Target, a thioredoxin family protein from Bacteroidota: MNWLELNSESELSEIEKISFAHPVVVFKHSTRCPVSVFAKKTFEREWKMPQDEFPVYLLDLLSFRSVSNAVAEKFNVIHQSPQLIVLQNGKVIYAESHEAISANDAAKAASATVS

Starting antibody Fv, heavy (VH) and light (VL) chains: VH: QVQLTESGPGLVAPSQSLSITCTVSGFSLAEYATHWVRQPPGKGLEWLVVILYDEKTRYNSALKSRLSISKDNSKSQVFLKMNSLQTDDTAMYYCARLFINSYWGQGTTLTVSS VL: DIELTQSPATLSVTPGDSVSLSCRASQSVYYGLHWYQQKSHESPRLLIKYASTRASGIPSRFSGSGSGTDFTLSINSVETEDFGMYFCQQGMGRIRTFGGGTKLEIK

Structure prediction before any mutation:
Amino acid sequence: MNWLELNSESELSEIEKISFAHPVVVFKHSTRCPVSVFAKKTFEREWKMPQDEFPVYLLDLLSFRSVSNAVAEKFNVIHQSPQLIVLQNGKVIYAESHEAISANDAAKAASATVS
Amino acid sequence: QVQLTESGPGLVAPSQSLSITCTVSGFSLAEYATHWVRQPPGKGLEWLVVILYDEKTRYNSALKSRLSISKDNSKSQVFLKMNSLQTDDTAMYYCARLFINSYWGQGTTLTVSS
Amino acid sequence: DIELTQSPATLSVTPGDSVSLSCRASQSVYYGLHWYQQKSHESPRLLIKYASTRASGIPSRFSGSGSGTDFTLSINSVETEDFGMYFCQQGMGRIRTFGGGTKLEIK
């Protein structure tokens, strides 16, 4: 799994623009939370989509709280931790949190809009 | 660090075939597509072909009948072949990763001359 | 197939001038338009990605704008190292398309 890093608010503007060409996945993750660590490992194991069609970004919530707040504000999504968001055309097409995070469902949502 | 390096024959006679190898490091061919692009002397960039992570391919339609591409993920190598070379195939040949950021090899010069 | 038309073919300028380079796509590429610089005997260097985002290490005098079919690369106060070729490139889907290029040369 080759995560792209989401570490600044300026990268959110780039991600929005990328989402007009590719569905973009953002995973909000807390490195100290066992639920978040388990969710990330489960996602990594189950995610089968190629990077060059479906870029995946990791947002470290402990290090980049302001970026996490900006994601919630910019894309109008209530913050959760852990949380998986899929963006297309600047809009959220999938958002789930905690144990409801499903790599298969996220991939299905992303693939439906590509085809 | 992402790196791509081309190697090829340099000089080839007309009507013969080209074989060029791209060796990559810093990323997996199982996760990223690889593109070939050529540039004739003093001219622009011409996209040739892509091989995807799953080995599916897309070709420049004008050159499709003469091109083939393959790869070996375990060797981190991509192979370009072009048949029926003519003098106007003389160009610099690049392999590149062209997704979000771009990474280009240094290129290898092919001269088609008798 | 998507075609990219760059204009002008050549720009002759004095260092310190500000310039704009145009790229038009035959159909919408949304924000999926990128700009490259290529100096003599070098590989293309990514300048601007996704219409307006500067690539890492690119000076702030380079900027990009546009969406859809009409895109502009601007160079504010051209420096001597900026002379060379400039290409636009689109990457919608799995193929790539390059424009014909604009040569930026010293007057």

The target site spans helical E14, K17, I18, F20 and A21, strand residue Y57, and loop residues N2, H22, Q51, D52, E53 and P55. Antibody numbering is sequential along each chain. All structures and binding effects here are computed, and none has been tested experimentally. Each candidate is built on and compared with the baseline, the best design so far.

## Candidate 1

What does heavy E31Q + light R94K do?

Result: Predicted affinity is about level, so the baseline stays. In CDR-H1, glutamine trades a hydrogen bond to target N2 for packing against target Q51. In CDR-L3, lysine loses arginine's packing on target E53 but keeps the salt bridge, suggesting that either positive side chain serves.

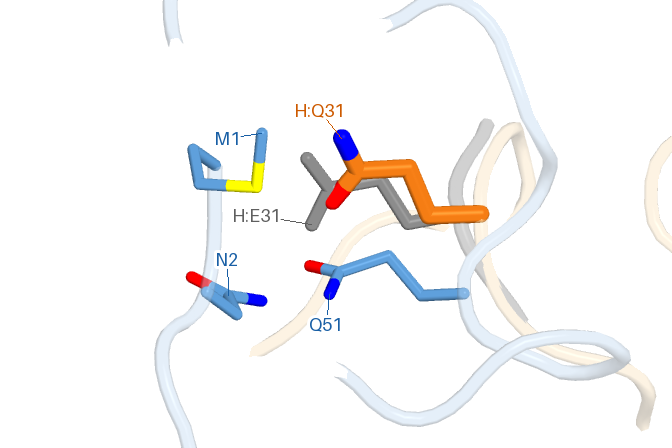
Heavy E31Q near target M1, N2 and Q51, with the old side chain gray, the new one orange and target residues blue. The close-ups each come from a single predicted structure, whose polar contacts are dashed; the description keeps to bonds found in a majority of the models.

## Candidate 2

How does heavy I100V + light Y31D fare?

Result: Predicted affinity falls sharply, and no reliable complex emerges. Heavy I100 in CDR-H3 ordinarily rests against target I18 and P55, and light Y31 in CDR-L1 against target K17 and F20. Both replacements remove nonpolar surface, so either could be responsible.

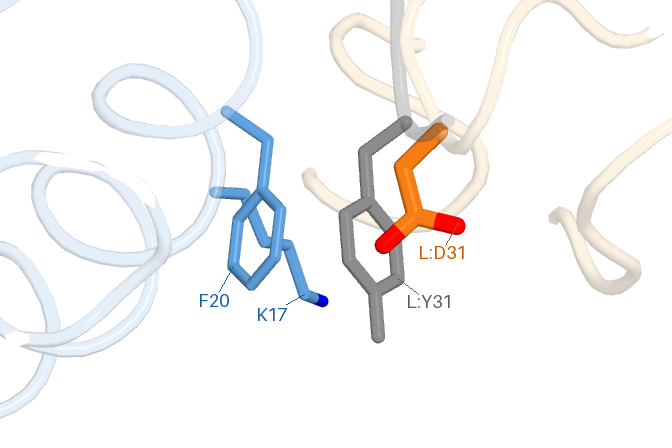
Light Y31D, laid onto the baseline pose, with target K17 and F20.

## Candidate 3

What happens with light Y31Q alone?

Result: There is a large fall in predicted affinity, with the binding mode left uncertain. Flexible, polar glutamine probably cannot substitute for a flat ring lying against target F20 and K17.

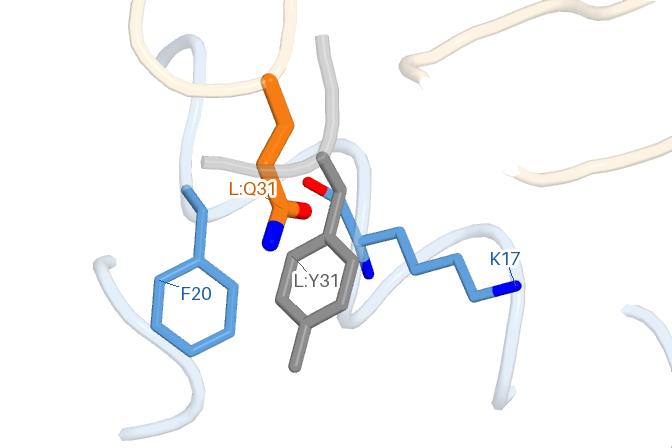
Light Y31Q with target K17 and F20.

## Candidate 4

What follows from heavy Y32K + heavy F99K?

Result: Predicted affinity drops steeply, and the antibody cannot be placed with confidence. In the baseline, heavy Y32 meets target Q51, while heavy F99 nestles among target H22, Q51, D52 and P55. Lysines might seem suited to this acidic loop, but the lost aromatic packing may matter more.

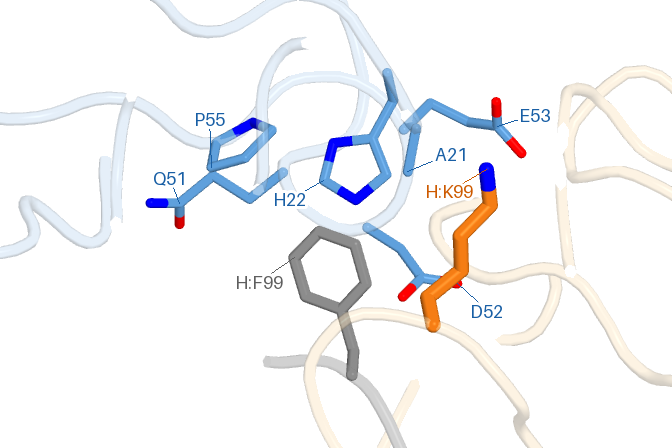
Heavy F99K with target A21, H22, Q51, D52, E53 and P55.

## Candidate 5

What does light K49N, in the framework, do?

Result: This replacement lowers predicted affinity greatly and leaves no dependable pose. Shorter, neutral asparagine cannot reproduce the lysine's salt bridge to target E14, which suggests that this charge pair anchors the light chain.

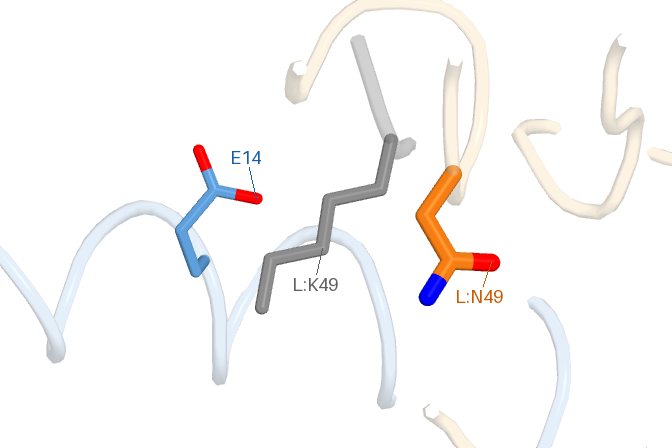
Light K49N with target E14.

## Candidate 6

How does light Y31Q + light M92R compare?

Result: Predicted affinity falls far, again without a trustworthy pose. Arginine puts a charge where methionine packed against target A21. However, light Y31Q causes a large fall alone, so the arginine cannot be judged.

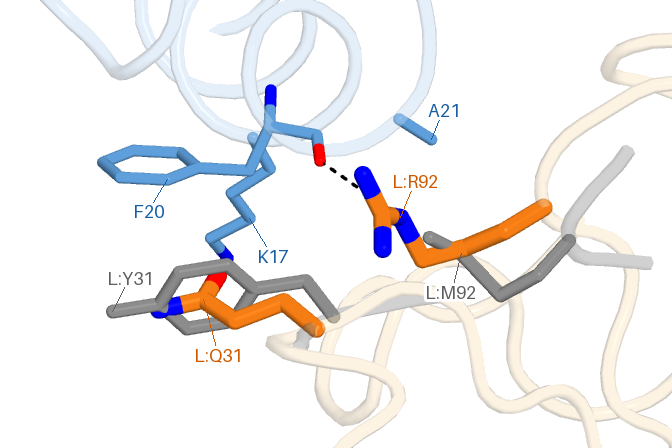
Light M92R and light Y31Q with target K17, F20 and A21.

## Candidate 7

What comes of light K49S + light Y50S?

Result: A steep fall in predicted affinity follows, and the pose is unresolved. Small serines replace both the salt bridge partner of target E14 and the CDR-L2 ring covering target K17 and I18. Given candidate 5, losing the lysine may be enough to explain this.

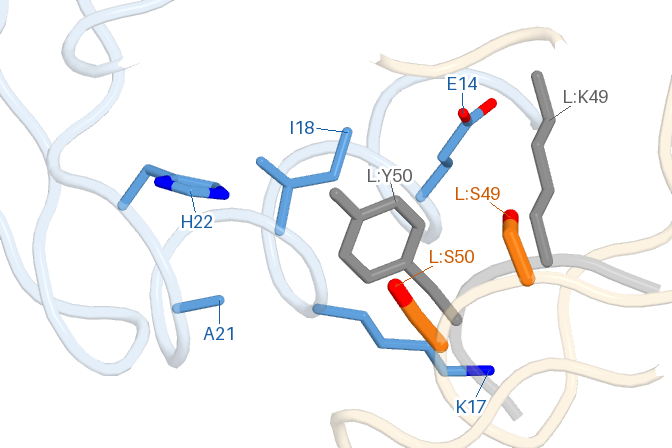
Light Y50S and light K49S, laid onto the baseline pose, with target E14, K17, I18, A21 and H22.

## Candidate 8

What is the effect of heavy Y53E + light Y31F?

Result: Predicted affinity falls heavily, with no convincing complex. In CDR-H2, glutamate replaces a ring that lay against target P50 and may repel target D52 and E53. Light F31 keeps its ring but lacks the hydroxyl. These effects cannot be separated.

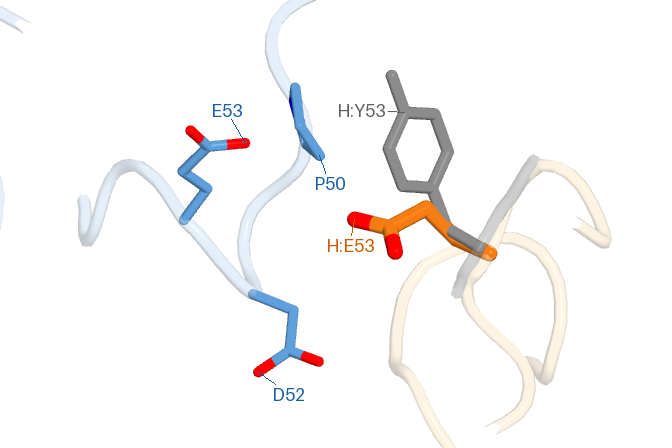
Heavy Y53E with target P50, D52 and E53.

## Candidate 9

How does light M92I fare?

Result: Predicted affinity falls, and the starting design remains the baseline. Methionine reaches target A21, whereas isoleucine holds no lasting contact. Both are hydrophobic, so the longer, unbranched shape probably matters.

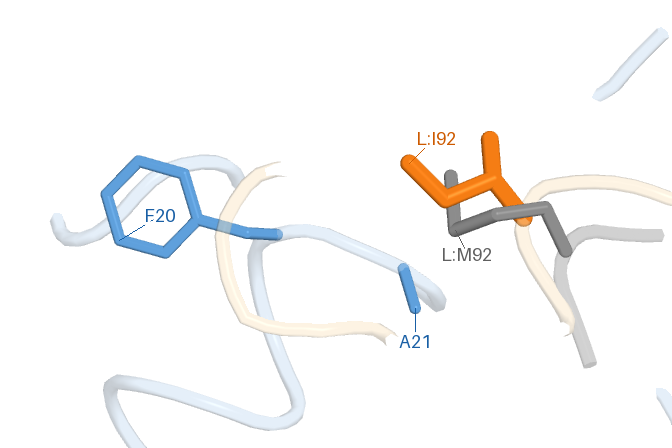
Light M92I with target F20 and A21.

## Candidate 10

What does heavy Y53G + light S52D do?

Result: Predicted affinity rises, and both replacements enter the baseline. Heavy G53 gives up tyrosine's packing on target P50 but makes a backbone hydrogen bond to target D52. In CDR-L2, light D52 turns serine's hydrogen bond with target K17 into a salt bridge with packing.

Heavy Y32, A33 and F99 also gain packing on target N2, D52 and E53, respectively. A closer fit to the loop and better charge pairing could both contribute.

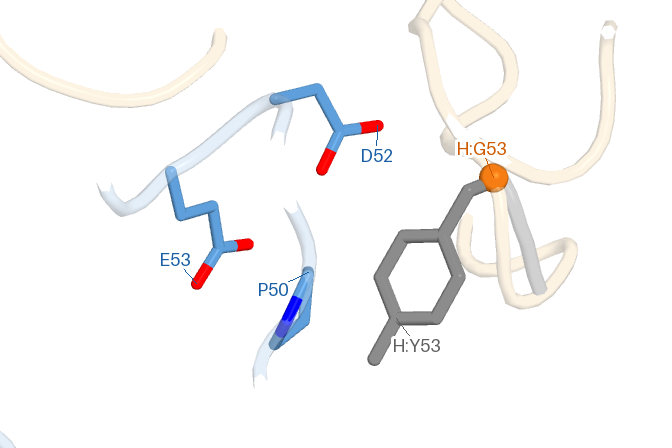
Heavy Y53G with target P50, D52 and E53.

## Candidate 11

What happens with light V29I, in CDR-L1?

Result: The candidate rises in predicted affinity and becomes the baseline. Neither side chain touches the target consistently, so contacts do not explain the gain. Isoleucine might better support the loop carrying light Y30 and Y31.

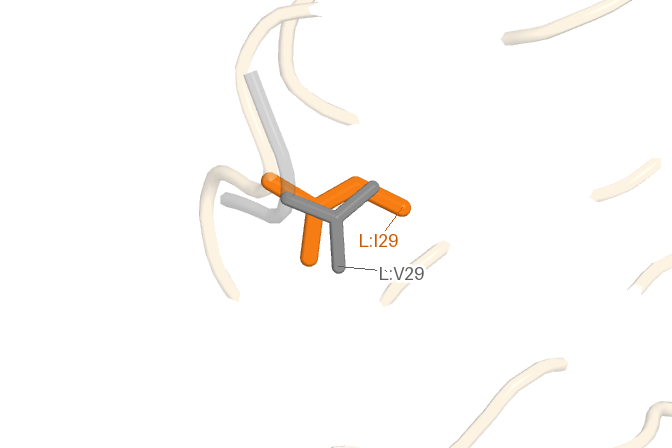
Light V29I, with no target residue close enough to be drawn.

## Candidate 12

How does light T53S + light G93A compare?

Result: Predicted affinity falls, so neither is kept. Light S53 retains threonine's packing on target E14 and adds a hydrogen bond. Light G93 only grazed target H22, and alanine makes no stable contact.

Although light R94 gains packing on target E53, target D52 loses its backbone hydrogen bonds with heavy E31 and G53 and its packing with heavy A33. Those distant losses may outweigh the local gain.

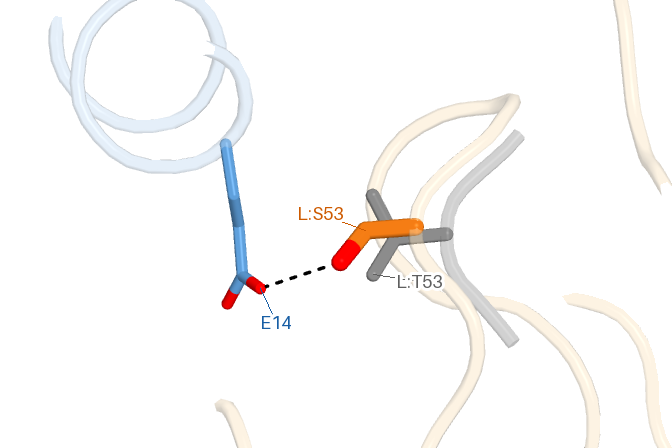
Light T53S with target E14.

## Candidate 13

What follows from heavy E31S + light G32V?

Result: The pair raises predicted affinity and is carried forward. Heavy S31 preserves the backbone-to-backbone hydrogen bond with target D52, which does not involve its side chain. Light V32 packs against target A21, where glycine had no sustained contact, while heavy F99 loses its packing on target E53. Filling space beside the helix plausibly helps, though neither replacement is tried alone.

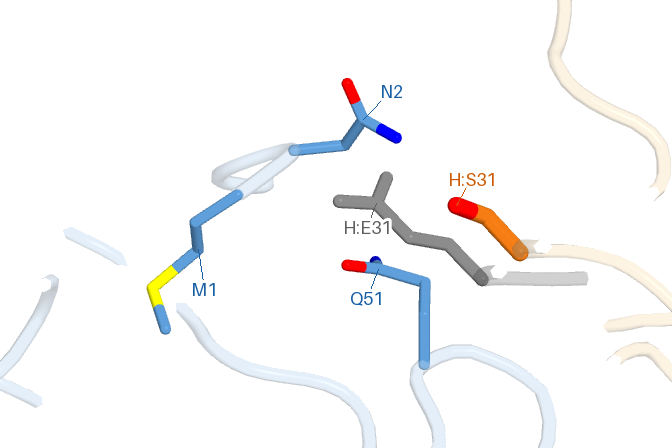
Heavy E31S with target M1, N2 and Q51.

## Candidate 14

What is the effect of heavy S31E + heavy F99S?

Result: Predicted affinity falls sharply, and the baseline stands. Glutamate keeps the backbone bond to target D52 and adds a hydrogen bond to target N2. Heavy S99 merely brushes target D52, abandoning phenylalanine's contacts with target H22, Q51 and P55.

Heavy Y32 gains packing on target D52, but heavy G53 loses its bond there and light M92 leaves target A21. Earlier baselines carried heavy E31, so the missing ring is the likelier cause.

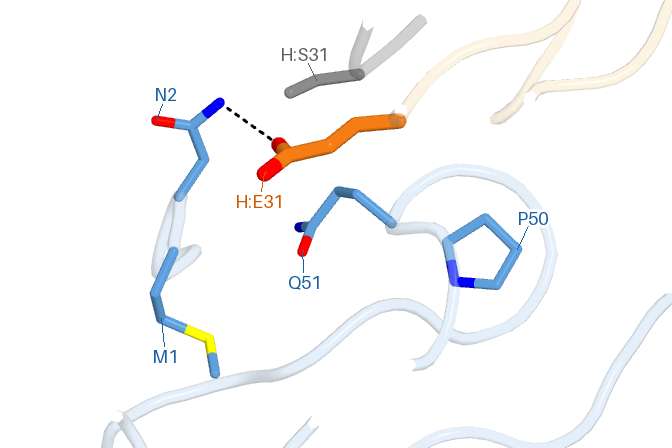
Heavy S31E with target M1, N2, P50 and Q51.

## Candidate 15

How does heavy L52F + light Y50L fare?

Result: Predicted affinity falls, and the pair is set aside. In CDR-H2, phenylalanine extends leucine's packing on target E53 to target D52. Light L50 still covers target K17 and I18 and also touches target E14, while light M92 gains target F20.

However, light K49 loses its packing on target E14, and heavy D54 comes close to the similarly charged target E53. That repulsion may help offset the added packing.

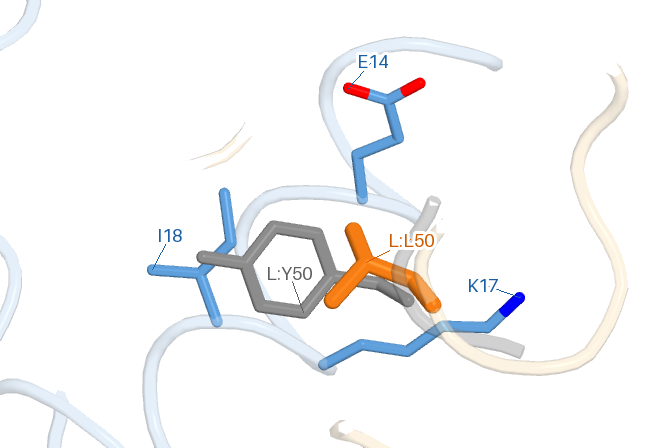
Light Y50L with target E14, K17 and I18.

## The overall best

Candidate 13 is the best design, with a confidently modelled interface and predicted affinity far above the start. It carries heavy E31S + heavy Y53G + light V29I + light G32V + light S52D.

Final sequences: VH: QVQLTESGPGLVAPSQSLSITCTVSGFSLASYATHWVRQPPGKGLEWLVVILGDEKTRYNSALKSRLSISKDNSKSQVFLKMNSLQTDDTAMYYCARLFINSYWGQGTTLTVSS VL: DIELTQSPATLSVTPGDSVSLSCRASQSIYYVLHWYQQKSHESPRLLIKYADTRASGIPSRFSGSGSGTDFTLSINSVETEDFGMYFCQQGMGRIRTFGGGTKLEIK

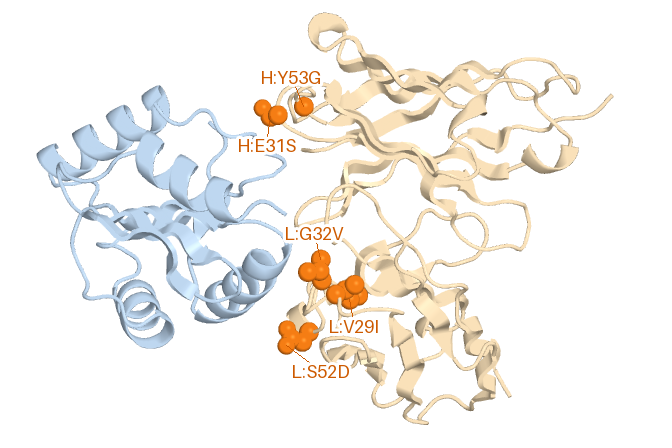
The whole final complex, target pale blue and antibody pale orange, with side chains that differ from the start as orange spheres.

## What this target wants

Along the target helix, the predictions favor complementary charges beside nonpolar packing. Positive light K49 pairs with target E14, and negative light D52 with target K17. Aromatic light Y30, Y31 and Y50 cover target K17, I18 and F20, while light V32 and unbranched M92 meet target A21. The single replacements most directly support light K49, Y31 and M92, along with I29 outside the interface.

At the target loop, they favor aromatic heavy F99 among target H22, Q51, D52 and P55, with hydrophobic heavy I100 bridging target I18 and P55. Small heavy S31, A33 and G53 offer backbone hydrogen bonds to target D52. Heavy L52 and a positive side chain at light 94 attend to target E53.

The predictions argue against neutralizing light K49, shortening light M92, or swapping the rings at light 31 and heavy 99 for polar side chains. More tentatively, they discourage bringing acids near target D52 and E53, or gaining a local contact at the expense of the backbone bonds to target D52.